# Side-chain substitutions in a minibinder against ATP synthase subunit delta

The target is ATP synthase subunit delta from Pseudobdellovibrionaceae, possibly a single domain of it. Its modelled binding site is a mostly helical surface that mixes hydrophobic and charged side chains. Every statement here about binding, like every structure, comes from computation rather than experiment.

Target sequence: MSSNNVVKKYAKSLFDVTYEKGSAGEVGQQLNEITKIFSSEVVAFFTSPFNAADNKLTAAKAALEGKVTAETFNFILVLVQNERVALLKDIAKEFSSLVQASAGITKGKLSAAQEVSSEFLKQAEETASKALGKKVELTFEKNPSLVAGFKVEVAGWTMDDSAQAHLKSLKDDLIKRGL

Starting binder, 70 residues in three helices: MEEDEEDEEDEAEEKIIEQARKYAKAAAKNPESTEENSEEMLKKAGNTDPGSAEKLAELLLKVFEKIAKT

Backbone model:
Amino acid sequence: MSSNNVVKKYAKSLFDVTYEKGSAGEVGQQLNEITKIFSSEVVAFFTSPFNAADNKLTAAKAALEGKVTAETFNFILVLVQNERVALLKDIAKEFSSLVQASAGITKGKLSAAQEVSSEFLKQAEETASKALGKKVELTFEKNPSLVAGFKVEVAGWTMDDSAQAHLKSLKDDLIKRGL
Amino acid sequence: MEEDEEDEEDEAEEKIIEQARKYAKAAAKNPESTEENSEEMLKKAGNTDPGSAEKLAELLLKVFEKIAKT
């Protein structure tokens, strides 16, 4: 595995965890600040065979505990434990790129009177994404007040704002009955 | 196929990546567990010299404060 692929996998792994929790932006800022601390001199400390593993972990814990999120803290400690601190600068850079790319994601809501399958939610996300020309992520909300079908609401686009949105919703309900 | 000498290094790196993912995920689910996790890591790493660890931690904190200052 090339070192560029290694860095991307580290960054993606942390990104997936932090994005799911909603902390990816905060973690990205923390990683950027940590790379300023982990200069070449600090990296040399963590990679030197003359420094004992418990001293490396103690130093990292003392420097970071209470100053970063829990997920950032554990991630860095694993890098220290495995002597991968030299990768941290590049990991932080790749993580920031992932955060910037995720900023193009538009959040929305799918409402229905009954629970929907995860497959249906995924299809609704794809349909909304195509309609808006952006990546859309939908959160399900059960709404017993809906008589039939489902409703998709995305920031800047709602069914209540146009007759065309209403007709599109009705059309989508008829297509869905065929599923 | 002709690039076999890198396969063992790749497997070792994938294990570290998975470890990093698992520990970050555990912390995201239960932030309070980080203290217990870090203490367990230290226990497994041994106890070479507590006085040396405090001195090294002090040096790194001075570096941290210098860089964190805007």

Each variant is made from the template, the best design so far, and compared with it. Target residues are labelled as such; all others belong to the binder.

## Contacts across the three helices

K25E+F64I changes K25 in helix 1, which rests on target V17, and F64 in helix 3, which touches target I37 and K67. The pair is predicted to be harmless but is not adopted. E25 keeps its contact, suggesting that charge matters little there. I64 moves to target V42, while L60 and I67 lose target F46 and I37, respectively.

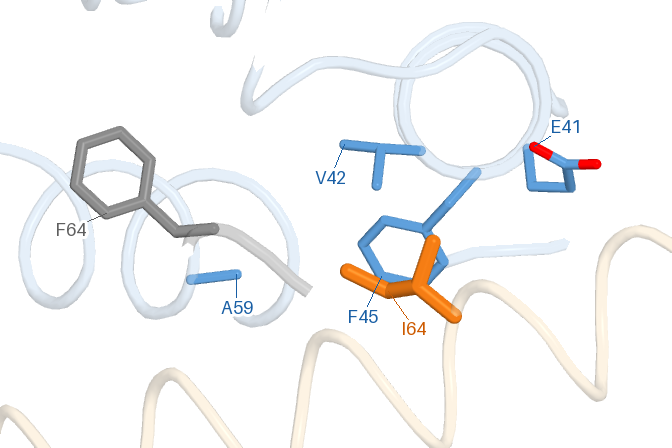
F64I near target E41, V42, F45 and A59, with the old binder overlaid on the new pose (old side chain gray, new orange, target blue). In every panel, a dashed line is a polar contact in that particular model; a bond that most other predictions lack is treated as absent in the text.

In helix 2, L42I replaces a leucine lying against target D54, L57 and T58. Predicted binding is stronger, and this variant becomes the template. I42 keeps target L57 and T58 but leaves the aspartate, and A20 loses target Y10. The β-branched shape may suit this patch better, though the contacts do not explain the gain.

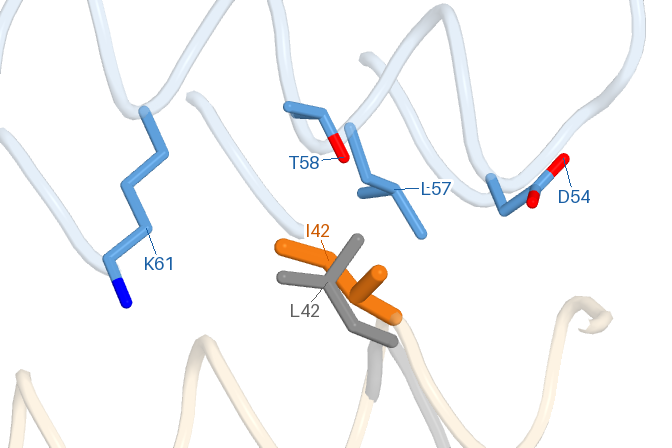
L42I beside target D54, L57, T58 and K61.

The neighbouring M41 reaches target L57, L77 and Q81. M41I brings a large predicted loss, and the binder can no longer be placed reliably. This mostly hydrophobic patch probably needs the reach and flexibility of unbranched methionine.

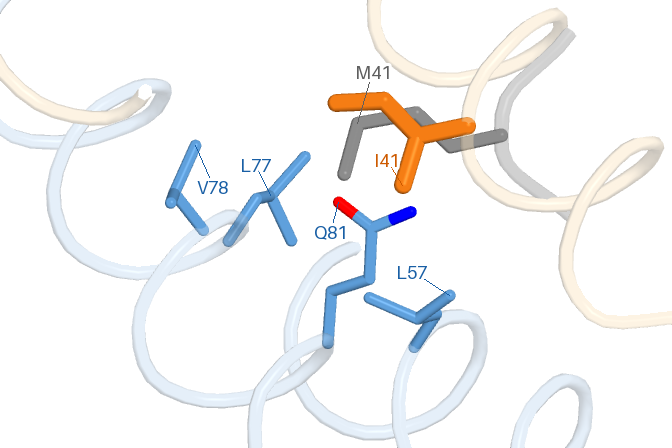
M41I with target L57, L77, V78 and Q81.

Q19K alters a helix 1 glutamine that touches target V78 and hydrogen-bonds to target Q81 and N82. Predicted binding is essentially unchanged, so the template stays. K19 loses target N82, and N37 loses its hydrogen bond to target N74. Lysine's long stem and donor tip preserve the contacts with target V78 and Q81, which may be enough.

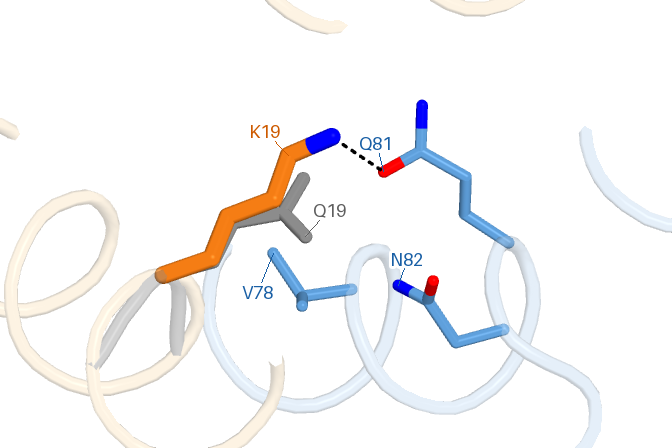
Q19K facing target V78, Q81 and N82.

N37V+L60A+V63L spans helices 2 and 3. N37 hydrogen-bonds to target N74, L60 contacts target V42 and A59, and V63 also meets target V42. The combination is predicted to improve binding and is carried forward. V37 only grazes target N74, A60 sits against target F45, and L63 has no stable partner. A20 regains target Y10, while T48 loses its hydrogen bonds to target D54. A smaller residue at 60 may let helix 3 settle differently, but no substitution can be credited alone.

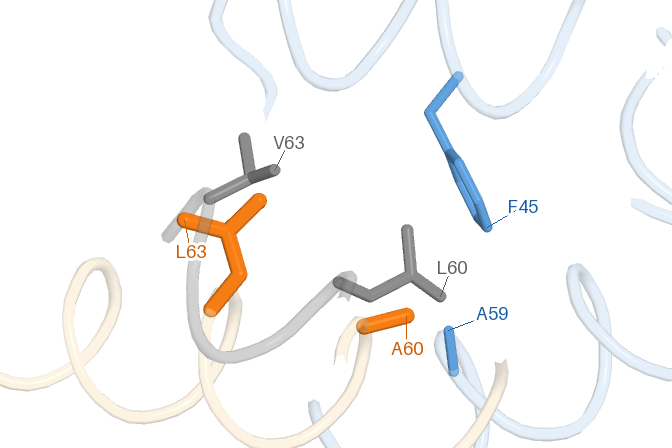
L60A+V63L near target F45 and A59, with the old binder overlaid on the new pose.

## The end of helix 1 and the surrounding interface

A27, late in helix 1, nestles against target A70 and N74. A27L is predicted to be very harmful and yields no dependable model of the complex. The helices likely approach too closely here to admit a leucine.

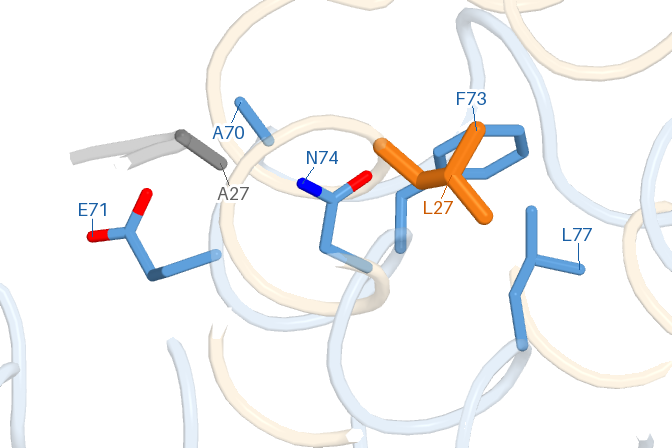
A27L on the template's pose, with target A70, E71, F73, N74 and L77.

I17D+E39Y replaces a helix 1 isoleucine lying on target K9 and Y10, and a helix 2 glutamate salt-bridged to target K61. Predicted binding is far weaker, with the binder's position uncertain. Burying a carboxylate in place of a hydrophobic group could be responsible, as could removing the salt bridge.

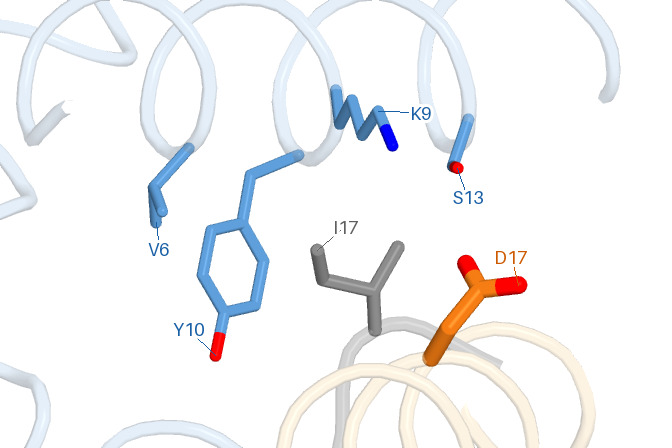
I17D on the template's pose, with target V6, K9, Y10 and S13.

A27G+E35K+L61E affects each helix: A27 touches target A70 and N74, E35 lies near the like-charged target E65, and L61 contacts target A62. The set is predicted to be harmless and is not kept. All three new residues make only glancing contact, and A24 and P31 lose target E71 and A70, respectively. New hydrogen bonds from S33 to target N74 and T34 to target E65 may compensate, along with closer packing by V37.

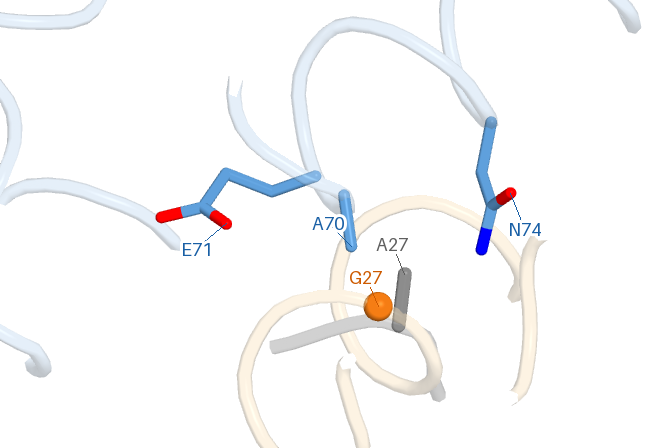
A27G beside target A70, E71 and N74.

S38T adds a methyl group to a helix 2 serine that hydrogen-bonds to target K61 and touches target F73. It is predicted to diminish binding. T38 keeps both neighbours and reaches target L77, and L56 gains target F45, but the hydrogen bond disappears and I42 loses target T58. The added packing apparently cannot make up for a well-placed hydroxyl.

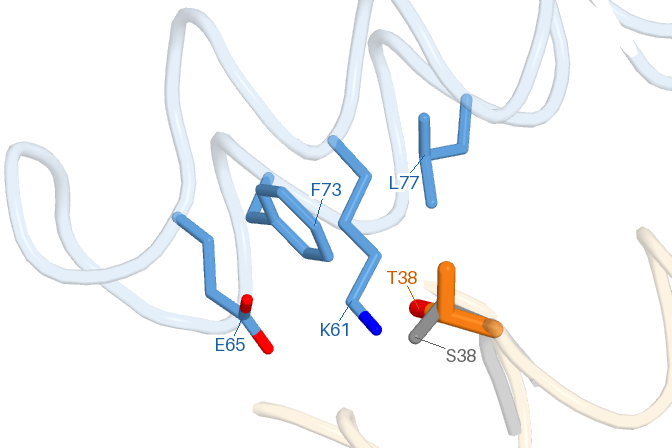
S38T among target K61, E65, F73 and L77.

## Helix 3 and the central contacts

D10N+L56F+I67F involves both ends of the binder. D10 in helix 1 hydrogen-bonds to the backbone of target M1; in helix 3, L56 skims target N51 and I67 rests on target I37. A large predicted loss follows, with no reliable arrangement of the complex. The aromatic rings may crowd helix 3, although the lost charge at 10 could also contribute.

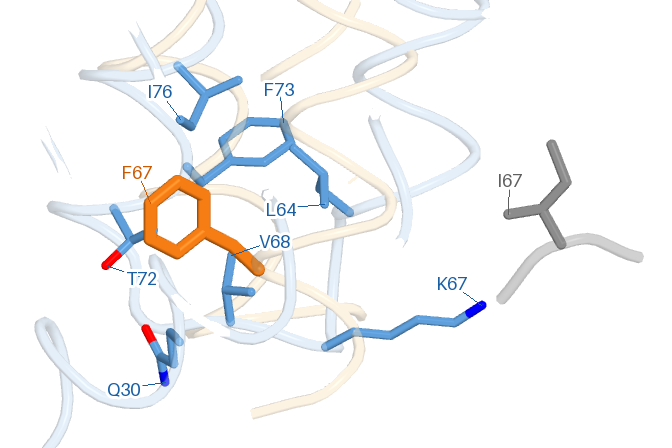
I67F on the template's pose, with target Q30, L64, K67, V68, T72, F73 and I76.

M41L+A53M changes the methionine spanning target L57, L77 and Q81, and a helix 3 alanine just within reach of target N55. The pair is predicted to impair binding severely. L41 retains only target L77, though M53 meets target T58, F64 meets target K67, and T48 recovers its hydrogen bonds to target D54. Together with M41I, this suggests that branched side chains fall short at 41, but A53M may share the blame.

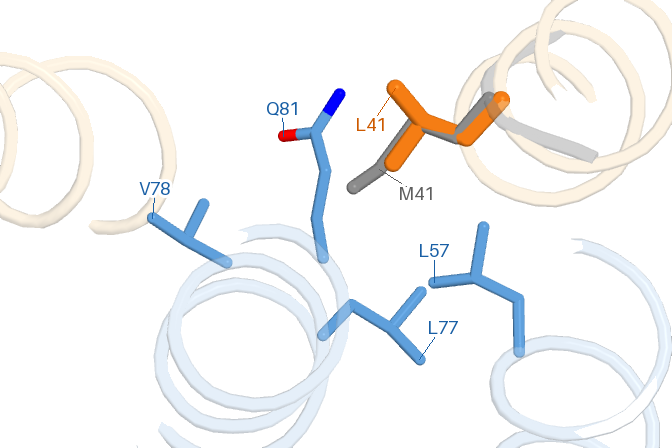
M41L with target L57, L77, V78 and Q81.

A20I+Y23T+A57L alters A20, which sits among target Y10, F75 and V78; Y23, which lies along target N74 and V78; and A57 in helix 3, which brushes target N55. Predicted binding is much weaker. I20 gains target S13 and L14 but loses target V78, T23 keeps the tyrosine's partners, and L57 finds no lasting contact. The binder shifts, with A24 and A28 leaving target E71 and A27 leaving target N74. Extra bulk at 20 plausibly levers helix 1 out of position.

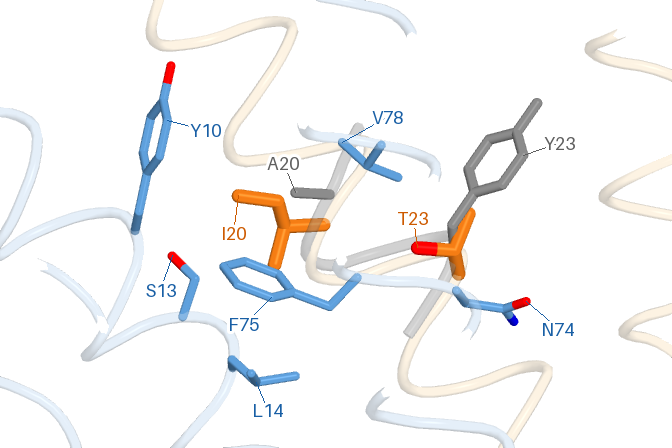
A20I+Y23T with target Y10, S13, L14, N74, F75 and V78.

In A24Q+A53L+E54P, the original A24 of helix 1 touches target E71, while A53 and E54 lightly contact target N55. The variant is predicted to be very harmful, and its placement is unresolved. Glutamine may overfill the space at 24, leucine may crowd position 53, or proline may disturb the start of helix 3.

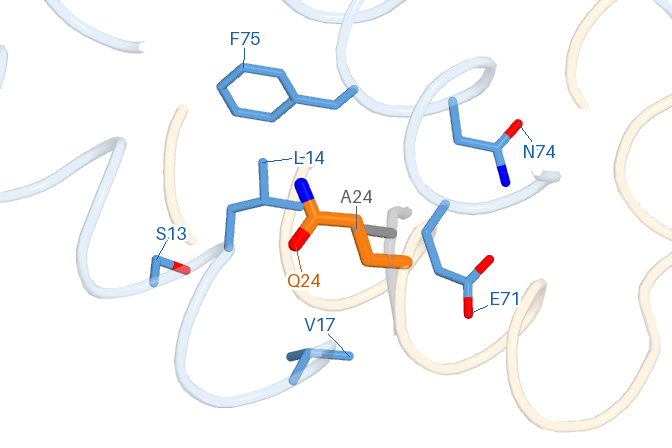
A24Q with target S13, L14, V17, E71, N74 and F75.

## The interface margins and the junction of helices 1 and 2

A12R+A57Q replaces A12 in helix 1, which has no consistent target partner, and A57, at the fringe of target N55. The pair is predicted to boost binding and enters the template. Neither new side chain holds a target contact, although L63 now meets target V42. The effect may be indirect, perhaps through arginine pairing with the acidic residues of its own helix.

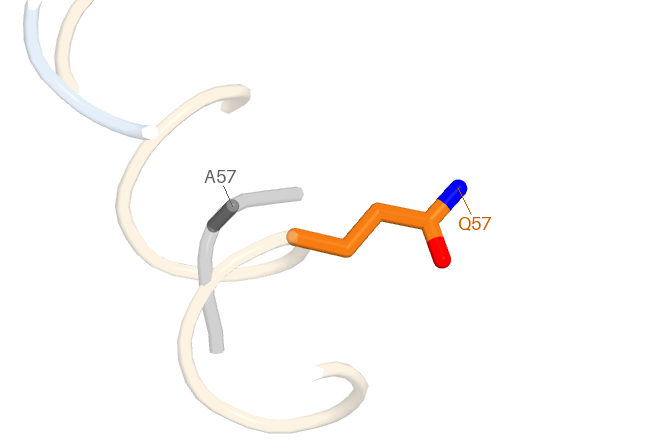
A57Q, with the old binder overlaid on the new pose and no target residue near enough to draw.

T34, early in helix 2, contacts target A70 and F73. T34P produces a large predicted loss. P34 keeps both partners, but A24 loses target E71 and P31 loses target A70. Those same losses are tolerated in A27G+E35K+L61E, so proline's rigid ring and missing backbone NH may be the greater problem.

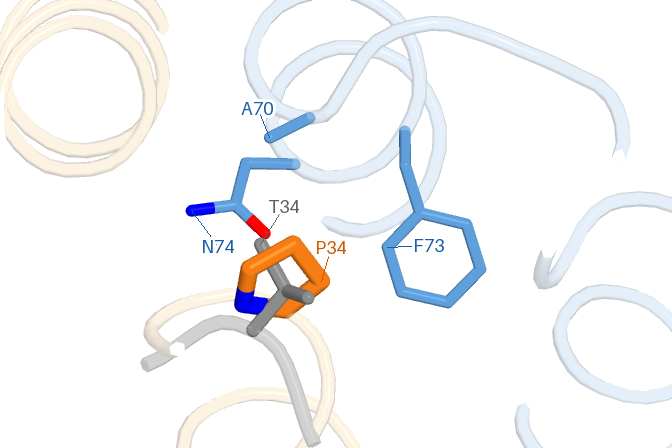
T34P against target A70, F73 and N74.

A27Y puts an aromatic ring where alanine meets target A70 and N74. Predicted binding falls steeply, and no convincing pose emerges. As with leucine, lack of room is the likely cause.

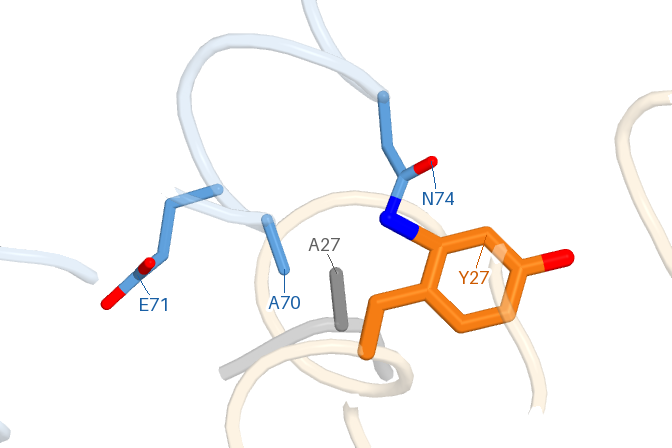
A27Y beside target A70, E71 and N74.

Q19K+K55R+L59I changes Q19, which engages target V78, Q81 and N82, and two helix 3 residues: K55, without a regular partner, and L59, on target F45. The result is predicted to be neutral, and the template stands. K19 again gives up only target N82, R55 grazes target N51, I59 keeps target F45, and E14 gains packing against target K9. Largely preserved contacts probably explain the tolerance.

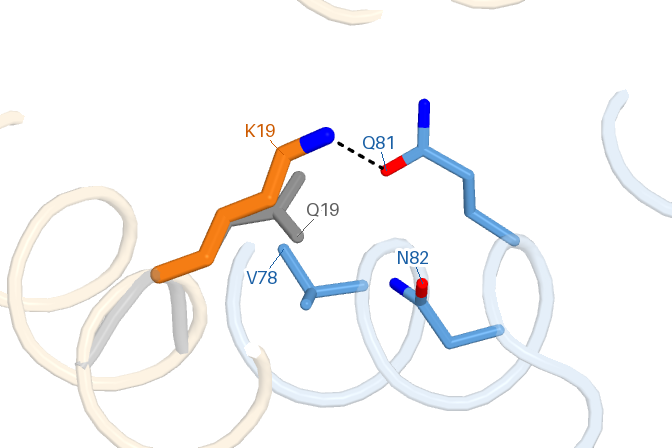
Q19K near target V78, Q81 and N82.

K25N+A27S+L56A replaces residues touching target V17 (K25), target A70 and N74 (A27), and target F45 and N55 (L56). It is predicted to diminish binding greatly. N25 keeps its partner and S27 adds a hydrogen bond to target N74, while A28 and S52 also gain contacts. However, A56 loses target F45 and P31 loses target A70. Lost hydrophobic packing at 56, or a hydroxyl squeezed in at 27, may outweigh the additions.

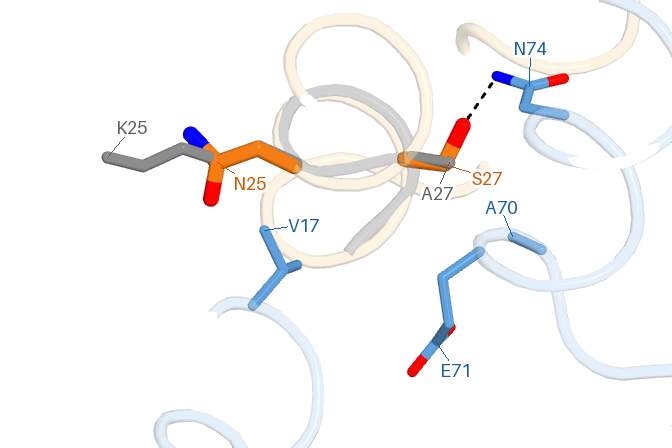
A27S+K25N with target V17, A70, E71 and N74.

## The whole interface

The best design carries A12R+N37V+L42I+A57Q+L60A+V63L, and its predicted binding is far stronger than that of the start.

Final sequence: MEEDEEDEEDEREEKIIEQARKYAKAAAKNPESTEEVSEEMIKKAGNTDPGSAEKLQELALKLFEKIAKT

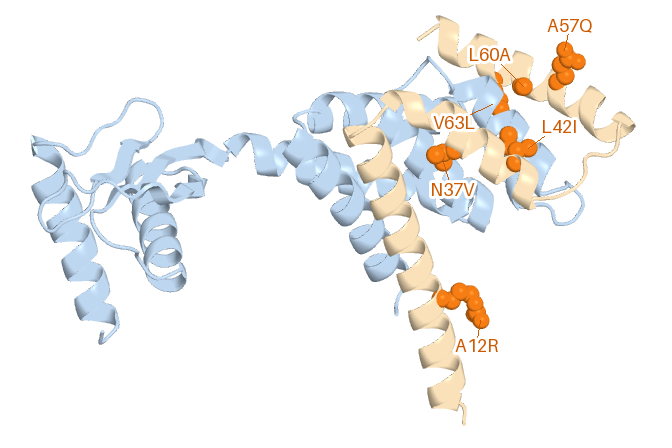
The final complex, with the target pale blue, the binder pale orange and side chains that differ from the start as orange spheres.

The predictions favor small residues where helix 1 lies closest to the target. Position 27, against target A70 and N74, suits alanine and tolerates glycine in one combination, but not leucine or tyrosine. Combined substitutions suggest, less firmly, keeping alanine at 20 and 24 and a hydrophobic residue at 17. Position 19 accepts glutamine or lysine.

On helix 2, they favor methionine at 41 across target L57, L77, V78 and Q81, isoleucine at 42, and serine at 38 to hydrogen-bond with target K61, possibly supported by the E39 salt bridge. Helix 3 appears more adaptable, with aliphatic side chains covering target I37, V42 and F45. The clearest changes to avoid are bulk at 27, proline at 34, threonine at 38 and branching at 41.